# Fitting a Minibinder to an SCP2 Domain-Containing Protein

The surface in play is a greasy stretch of helix and loop, edged with charged side chains, on an SCP2 domain-containing protein from Burkholderiaceae. A 71-residue minibinder covers it using two helices. Every structure and outcome here reflects how a prediction model sees the interface, and none comes from an experiment.

Target sequence: MCAICELKIEFNIGHPQALAVAVATREAMESGVLPETPVDGALSNMKLRLAAIDALKGLQSRLEAAVPVSRLMALPDFYVLLIEIGTWGFFHATENGFDPDITPEPPDVTSEKQEDRDVVLVSSEATLTAILDGQLPLDVAFEDSLMVLDAGDAHTQLLHAVLGAAFPEDSKRENNRAVNF

Starting binder: NRAQRLRILRSFYPMALAEYLEVKAEFKAFKKLFGSGSPESRKIRKEYRRSLKGYRRFIRNAKREIRKALA

Computed backbone of the complex, before any changes:
């Protein structure tokens, strides 16, 4: 049984990091770190698109819950690009949180220089869902290239800080009843 | 590991190339069937060009990474 055959990738995304994220995602599926995505039927693309929308909405909610809106408004506008179906979310913060009603232009992902590209978080939907579900630490996702942030250094620091607040490493916190008496 | 990475790259490369060639042929057929004068045709041509550029980027990167893994 070929585990690789169950990962659908949109090969025309064009982001320079899309290949690295795709390779890392397949490696993680083969090692059991990520669940394998079934590939079946005409409804599977609809289900993948709905799952991607749910994951993006989940990320929005977690960011909005993790930090004051003033910190969200200090972020650059950014995209979250999901490699399985070429779906992206656009994250523009207002004083009321991220604006759900913006219909942005597709991100510029193909320019050679980083500063000429839009700010993009590149991920698989599988990785993002695993982070949201508490199955995968955020730091592991970045370290293993399951998630890649394409931004300038200052924007990278801002986004990593907000993402870290939303997905703290302390998610492994145990009930503190280990104190013996 | 290096061997797993190379195997994955070697699976992605021919699949991306096959899709690229199919989309390229579709675009050629589209251009023969539809003129470039309408706003709708120009939008569809722009989408084809964006997609083909994306495929070329992926394929080029995969070829580069295969070369690196073999070195």
């Amino acid at each position: 049984m070929c585990a690789i055959c169950e990962l659908k990738i949109e090969f025309n995304i064009g982001h320079p990091q899309a290949l690295a994220v795709a390779v890392a995602t397949r490696e993680a599926m083969e090692s059991g770190v990520l669940p394998e995505t079934p590939v079946d039927g005409a409804l599977s693309n609809m289900k993948l698109r709905l799952a991607a929308i749910d994951a993006l909405k989940g990320l929005q909610s977690r960011l909005e819950a993790a930090v004051p809106v003033s910190r969200l408004m200090a972020l650059p506008d950014f995209y979250v690009l999901l490699i399985e179906i070429g779906t992206w979310g656009f994250f523009h913060a207002t004083e009321n949180g991220f604006d759900p009603d913006i219909t942005p232009e597709p991100p510029d992902v193909t320019s050679e220089k980083q500063e000429d590209r839009d700010v993009v978080l590149v991920s698989s939907e599988a990785t993002l869902t695993a982070i949201l579900d508490g199955q995968l630490p955020l730091d592991v996702a970045f370290e293993d290239s399951l998630m890649v942030l394409d931004a300038g250094d200052a924007h990278t620091q801002l986004l990593h800080a907000v993402l870290g607040a939303a997905f703290p490493e302390d998610s492994k916190r145990e009930n503190n009843r280990a104190v013996n008496f | 590991n290096r061997a797993q990475r190379l195997r994955i790259l070697r699976s992605f490369y021919p699949m991306a190339l096959a899709e690229y060639l199919e989309v390229k042929a579709e675009f050629k057929a589209f251009k023969k069937l539809f003129g470039s004068g309408s706003p709708e045709s120009r939008k569809i041509r722009k989408e084809y060009r964006r997609s083909l550029k994306g495929y070329r980027r992926f394929i080029r990167n995969a070829k580069r990474e295969i070369r690196k893994a073999l070195a």

Each candidate makes a few swaps in the binder and is compared with the parent, the leading design at that point.

## The central patch and its rim

The binder's Ile8 lies against target Val23, Arg26 and Glu27, its Met15 meets target Phe11, and its Lys53 hydrogen-bonds to target Thr110. What happens with I8M, M15H and K53I? The predicted effect is strongly negative, and the binder has no reliable placement. A floppier side chain at 8, a more polar one at 15 and the loss of hydrogen bonding at 53 could each contribute.

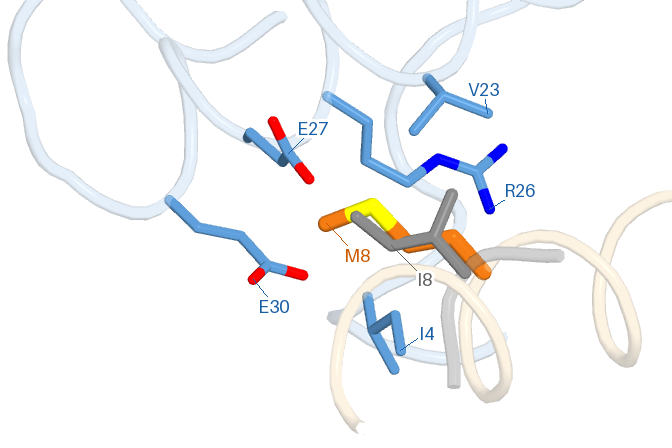
The I8M swap near target Val23, Arg26 and Glu27, with the old side chain gray, the new one orange and target residues blue. Only one of the repeated predictions is pictured each time, with dashes for its possible hydrogen bonds; the text counts only contacts that most of the models share.

How about A16I and K53L, where the alanine touches target Phe11 and the lysine bonds to target Thr110? Here the predicted effect is negative. Ile16 meets target Ile13 instead, while Leu53 stays against Thr110 but cannot hydrogen-bond to it, which may explain part of the cost.

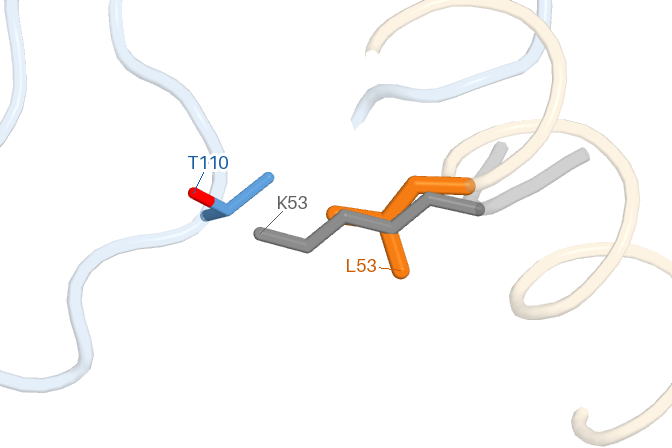
K53L beside target Thr110.

Binder Phe12 nestles among target Ile9, Phe11, Ala22 and Val23, Ala16 adjoins target Phe11, and Ala62 grazes target Leu19. Can F12T, A16L and A62M redistribute the bulk? The predicted effect is heavily negative, with no trustworthy arrangement of the complex. Small, polar threonine probably underfills a greasy site, though the enlarged alanines may also crowd their neighbors.

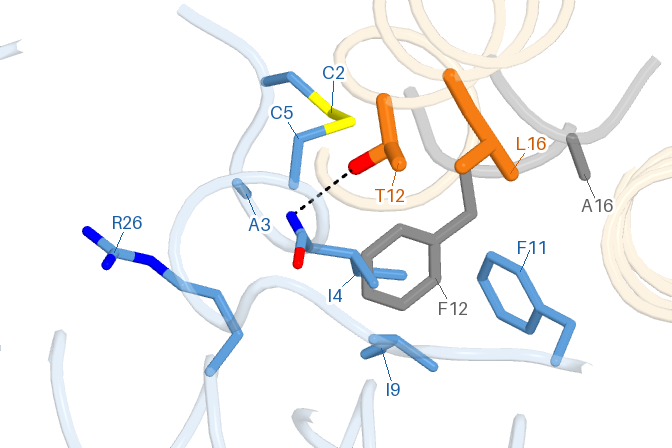
F12T and A16L, shown with target residues including Ile9, Phe11 and Arg26.

## Around target Phe11 and Leu19

On the binder's second helix, Arg50 touches target Pro106, Tyr55 covers target Phe11 and Asn12, and Phe58 spans target Phe11 and Leu19. What do R50I, Y55V and F58I bring? A large negative predicted effect, and an uncertain docking position. Branched aliphatic side chains likely cover less than the rings did, and they also favor helices less than leucine or arginine do.

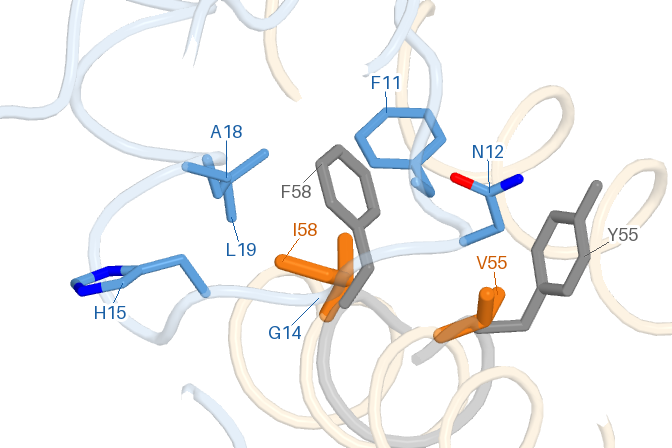
F58I and Y55V near target Phe11, Asn12 and Leu19.

F12L and F58H change both binder phenylalanines that flank target Phe11. How does this candidate fare? The predicted effect is sharply negative. The binder shifts, Leu12 holds only target Ala22, His58 sits against target Ala18 and Leu19, and binder Arg57 loses its salt bridge to target Glu112. Polar histidine may suit this patch poorly, but the swaps cannot be separated here.

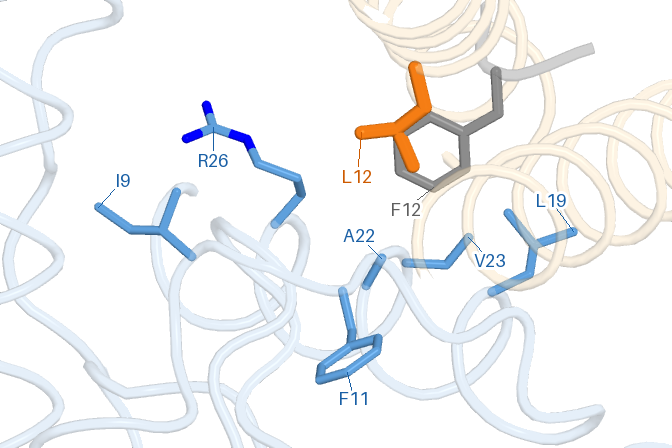
F12L among target Ile9, Phe11, Ala22 and Val23.

Binder Arg5 only brushes target Val23 and Glu27. What if R5K accompanies F58L, at the ring spanning target Phe11 and Leu19? The predicted effect is strongly negative, leaving the binding geometry unresolved. Both swaps preserve chemical character, so shape may matter: leucine lacks phenylalanine's broad, flat face.

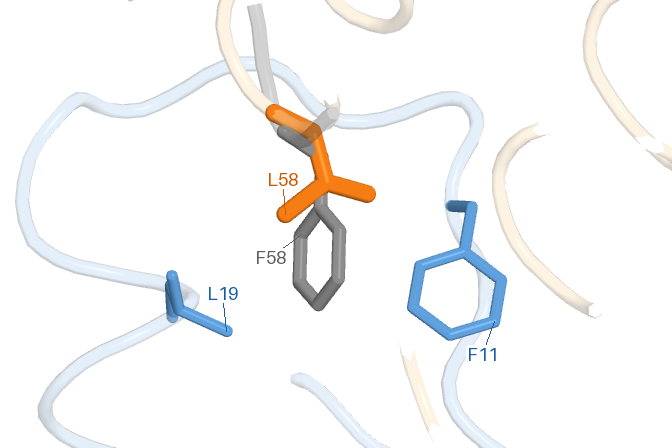
F58L next to target Phe11 and Leu19.

Farther along, binder Ala62 skims target Leu19 and Glu65 rests on it. What follows from A62S and E65R? The predicted effect is negative. Ser62 remains in light contact and Arg65 reaches target Leu19 and Ala20, while binder Arg50 leaves target Pro106. These contacts offer no clear explanation.

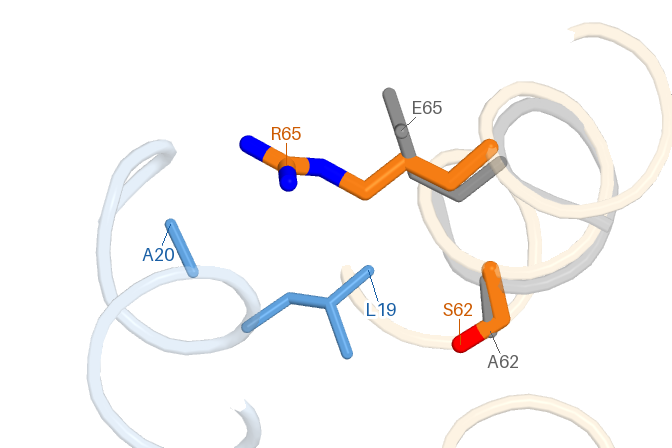
E65R and A62S by target Leu19 and Ala20.

Now R5P alters the arginine brushing target Val23 and Glu27, and F58D alters the ring on target Phe11 and Leu19. Where does that lead? To a strongly negative predicted effect, with no dependable model of the complex. Burying aspartate's charge against greasy residues is probably costly, and proline can disturb a helix.

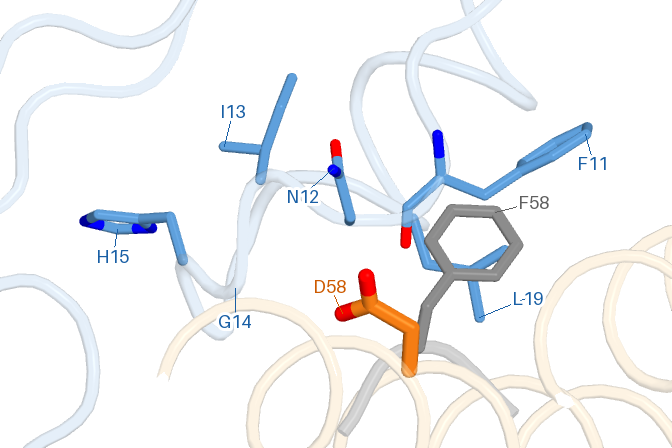
F58D, overlaid on the parent's pose, near target Phe11, Ile13 and Leu19.

Binder Leu9 leans on target Leu19 and Val23, and Met15 on target Phe11. How are L9F and M15V received? The predicted effect is far into the negative, and the binder's position becomes unclear. Phenylalanine may be too bulky at 9, or valine too short at 15.

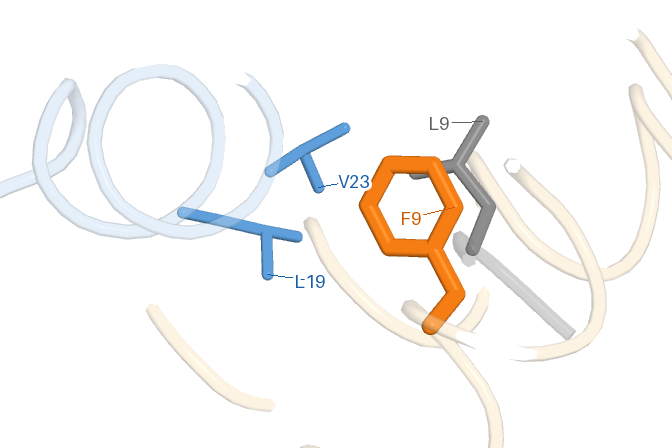
L9F facing target Leu19 and Val23.

What about R50V, at the arginine touching target Pro106, paired with F58L over target Phe11 and Leu19? The predicted effect is heavily negative, with no convincing placement. F58L has now fared badly with different partners, which casts suspicion on the missing ring without isolating it.

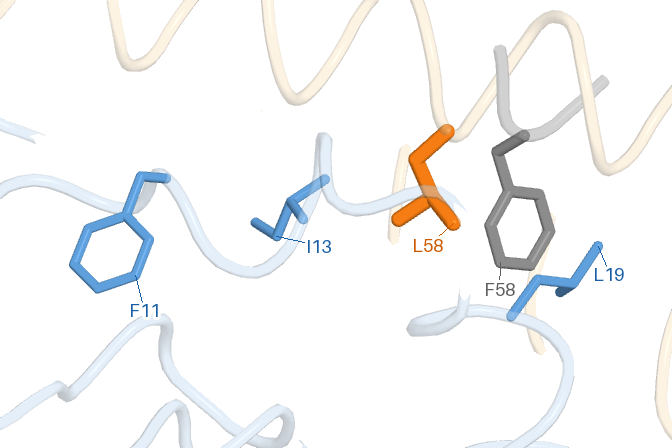
F58L with target Phe11, Ile13 and Leu19.

## Along the target helix

Binder Phe12 contacts target Ile9, Phe11, Ala22 and Val23, whereas Pro14 makes no lasting contact. What comes of F12L with P14A? The predicted effect is positive, and this candidate becomes the parent, carrying both swaps forward. Leu12 settles against target Leu19, Ala22, Val23 and Arg26, although binder Arg50 loosens from target Pro106.

Leucine may fit the helix face well, and removing proline may steady the binder's own helix. The earlier setback with F12L could therefore reflect F58H, the retained proline, or both.

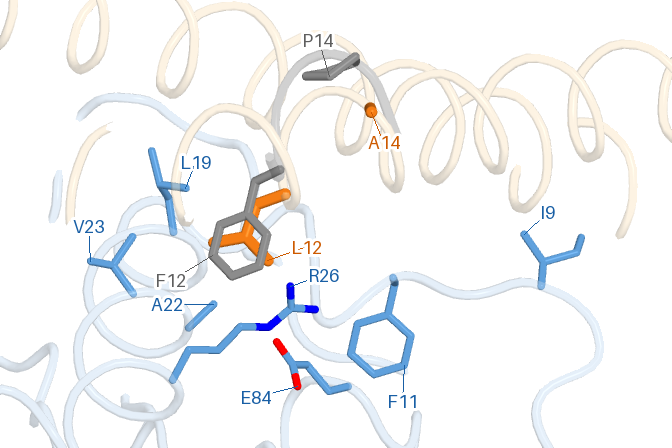
F12L and P14A, with target residues including Leu19, Ala22, Val23 and Arg26.

In this parent, binder Phe58 rests on target Ile13, Ala18 and Leu19, and Leu9 still meets target Leu19 and Val23. How do L9D and F58I play out? The predicted effect is strongly negative, and no credible docking emerges. A charge in the greasy patch and the loss of the ring are both plausible causes.

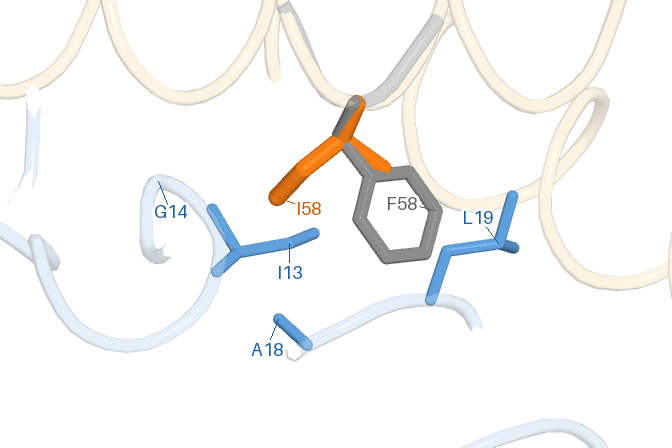
F58I, overlaid on the parent's pose, near target Ile13, Ala18 and Leu19.

Binder Arg5 grazes target Val23 and Glu27, Leu12 lines the target helix, and Lys53 touches target Thr110. What is the result of R5P, L12F and K53R? A large negative predicted effect. Pro5 just reaches Glu27, Phe12 keeps target Ala22, Val23 and Arg26 but misses Leu19, and Arg53 finds no stable partner. Binder Arg50 regains target Pro106, but Arg57 loses a hydrogen bond to the backbone of target Val109. Weaker anchoring on that loop may add to strain from the proline.

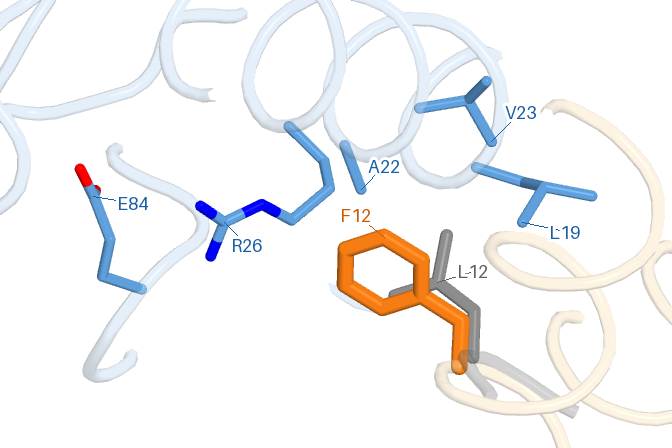
L12F against target Leu19, Ala22, Val23 and Arg26.

## The flank near target Ile9 and Pro106

Binder Glu47 lightly touches target Ile9, and Arg50 skims target Pro106 and Thr110. Do E47Q and R50N matter? The predicted effect is about neutral, so the parent stays. Gln47 sits more firmly on Ile9, Asn50 makes no consistent contact, and binder Glu65 leaves target Leu19. Small gains and losses may cancel.

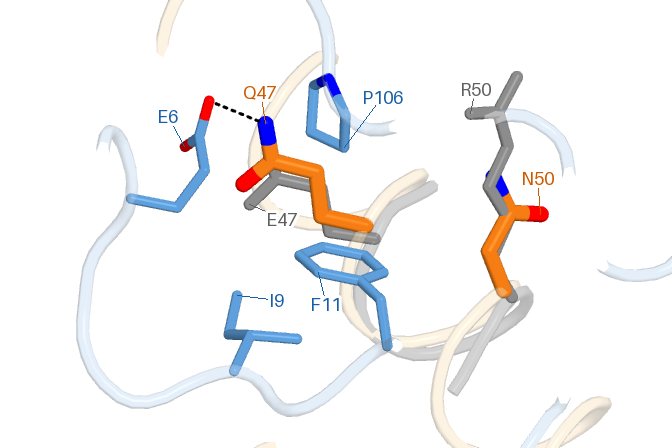
E47Q and R50N near target Ile9, Phe11 and Pro106.

Binder Gln4 hydrogen-bonds to target Glu30, Glu47 grazes target Ile9, and Ala69 has no regular target partner. What do Q4L, E47Y and A69L do? The predicted effect is positive, and all are carried forward. Tyr47 lies against target Ile4, Phe11 and Pro106 and hydrogen-bonds to target Glu105. Leu4 rests on Glu30, while Leu69 stays clear of the target. Binder Arg50 gains a hydrogen bond to the backbone of target Pro107, and Glu65 lets go of target Leu19.

Tyrosine is a likely contributor, since its ring suits the greasy neighbors and its hydroxyl suits the glutamate, but no candidate tests it alone.

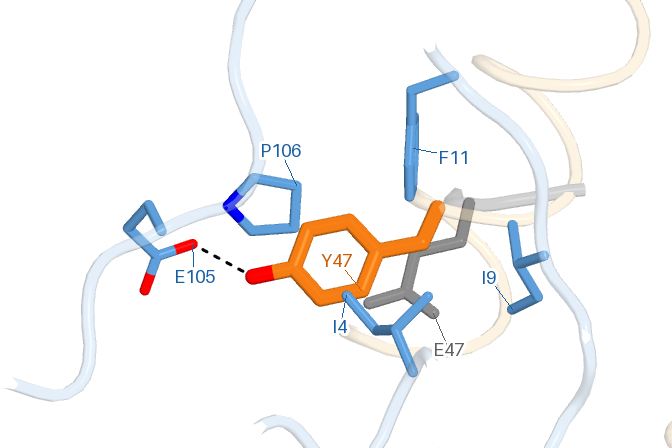
E47Y among target Ile4, Phe11, Glu105 and Pro106.

## The whole interface

The best design overall combines Q4L, F12L, P14A, E47Y and A69L. It is predicted to be far better than the start, with a confidently modelled interface.

Final binder: NRALRLRILRSLYAMALAEYLEVKAEFKAFKKLFGSGSPESRKIRKYYRRSLKGYRRFIRNAKREIRKLLA

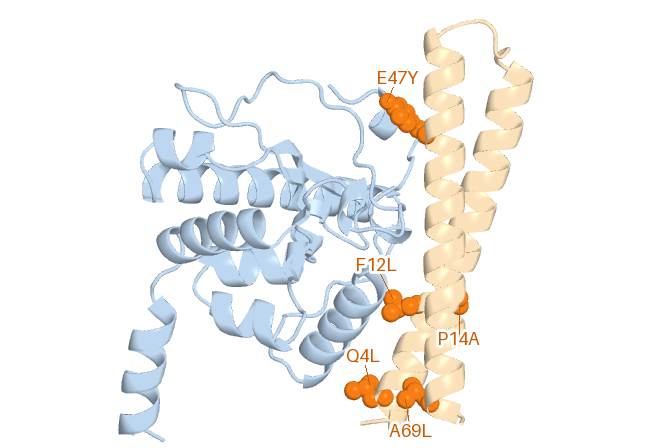
The final complex, with the target pale blue, the binder pale orange and side chains that differ from the start as orange spheres.

The predictions favor aliphatic side chains at binder positions 8, 9 and 12, covering target Leu19, Ala22, Val23 and Arg26, with Leu12 accompanied by Ala14. They favor Phe58 over target Ile13, Ala18 and Leu19: every candidate replacing it falls far behind, though each has other swaps too. Tyrosines suit the flank, with Tyr47 reaching target Phe11 and Glu105, and Tyr55 lying on target Glu10 and Ile13.

At the rim, the favored design uses long, basic side chains. Binder Arg5 pairs with target Glu27, Lys53 touches target Thr110, and Arg50 and Arg57 hydrogen-bond to the backbone of the loop from target Pro106 to Thr110, although Arg50 appears replaceable in an earlier parent. The predictions argue against charged or polar residues in the greasy center, proline in the first helix, and giving up the ring at position 58.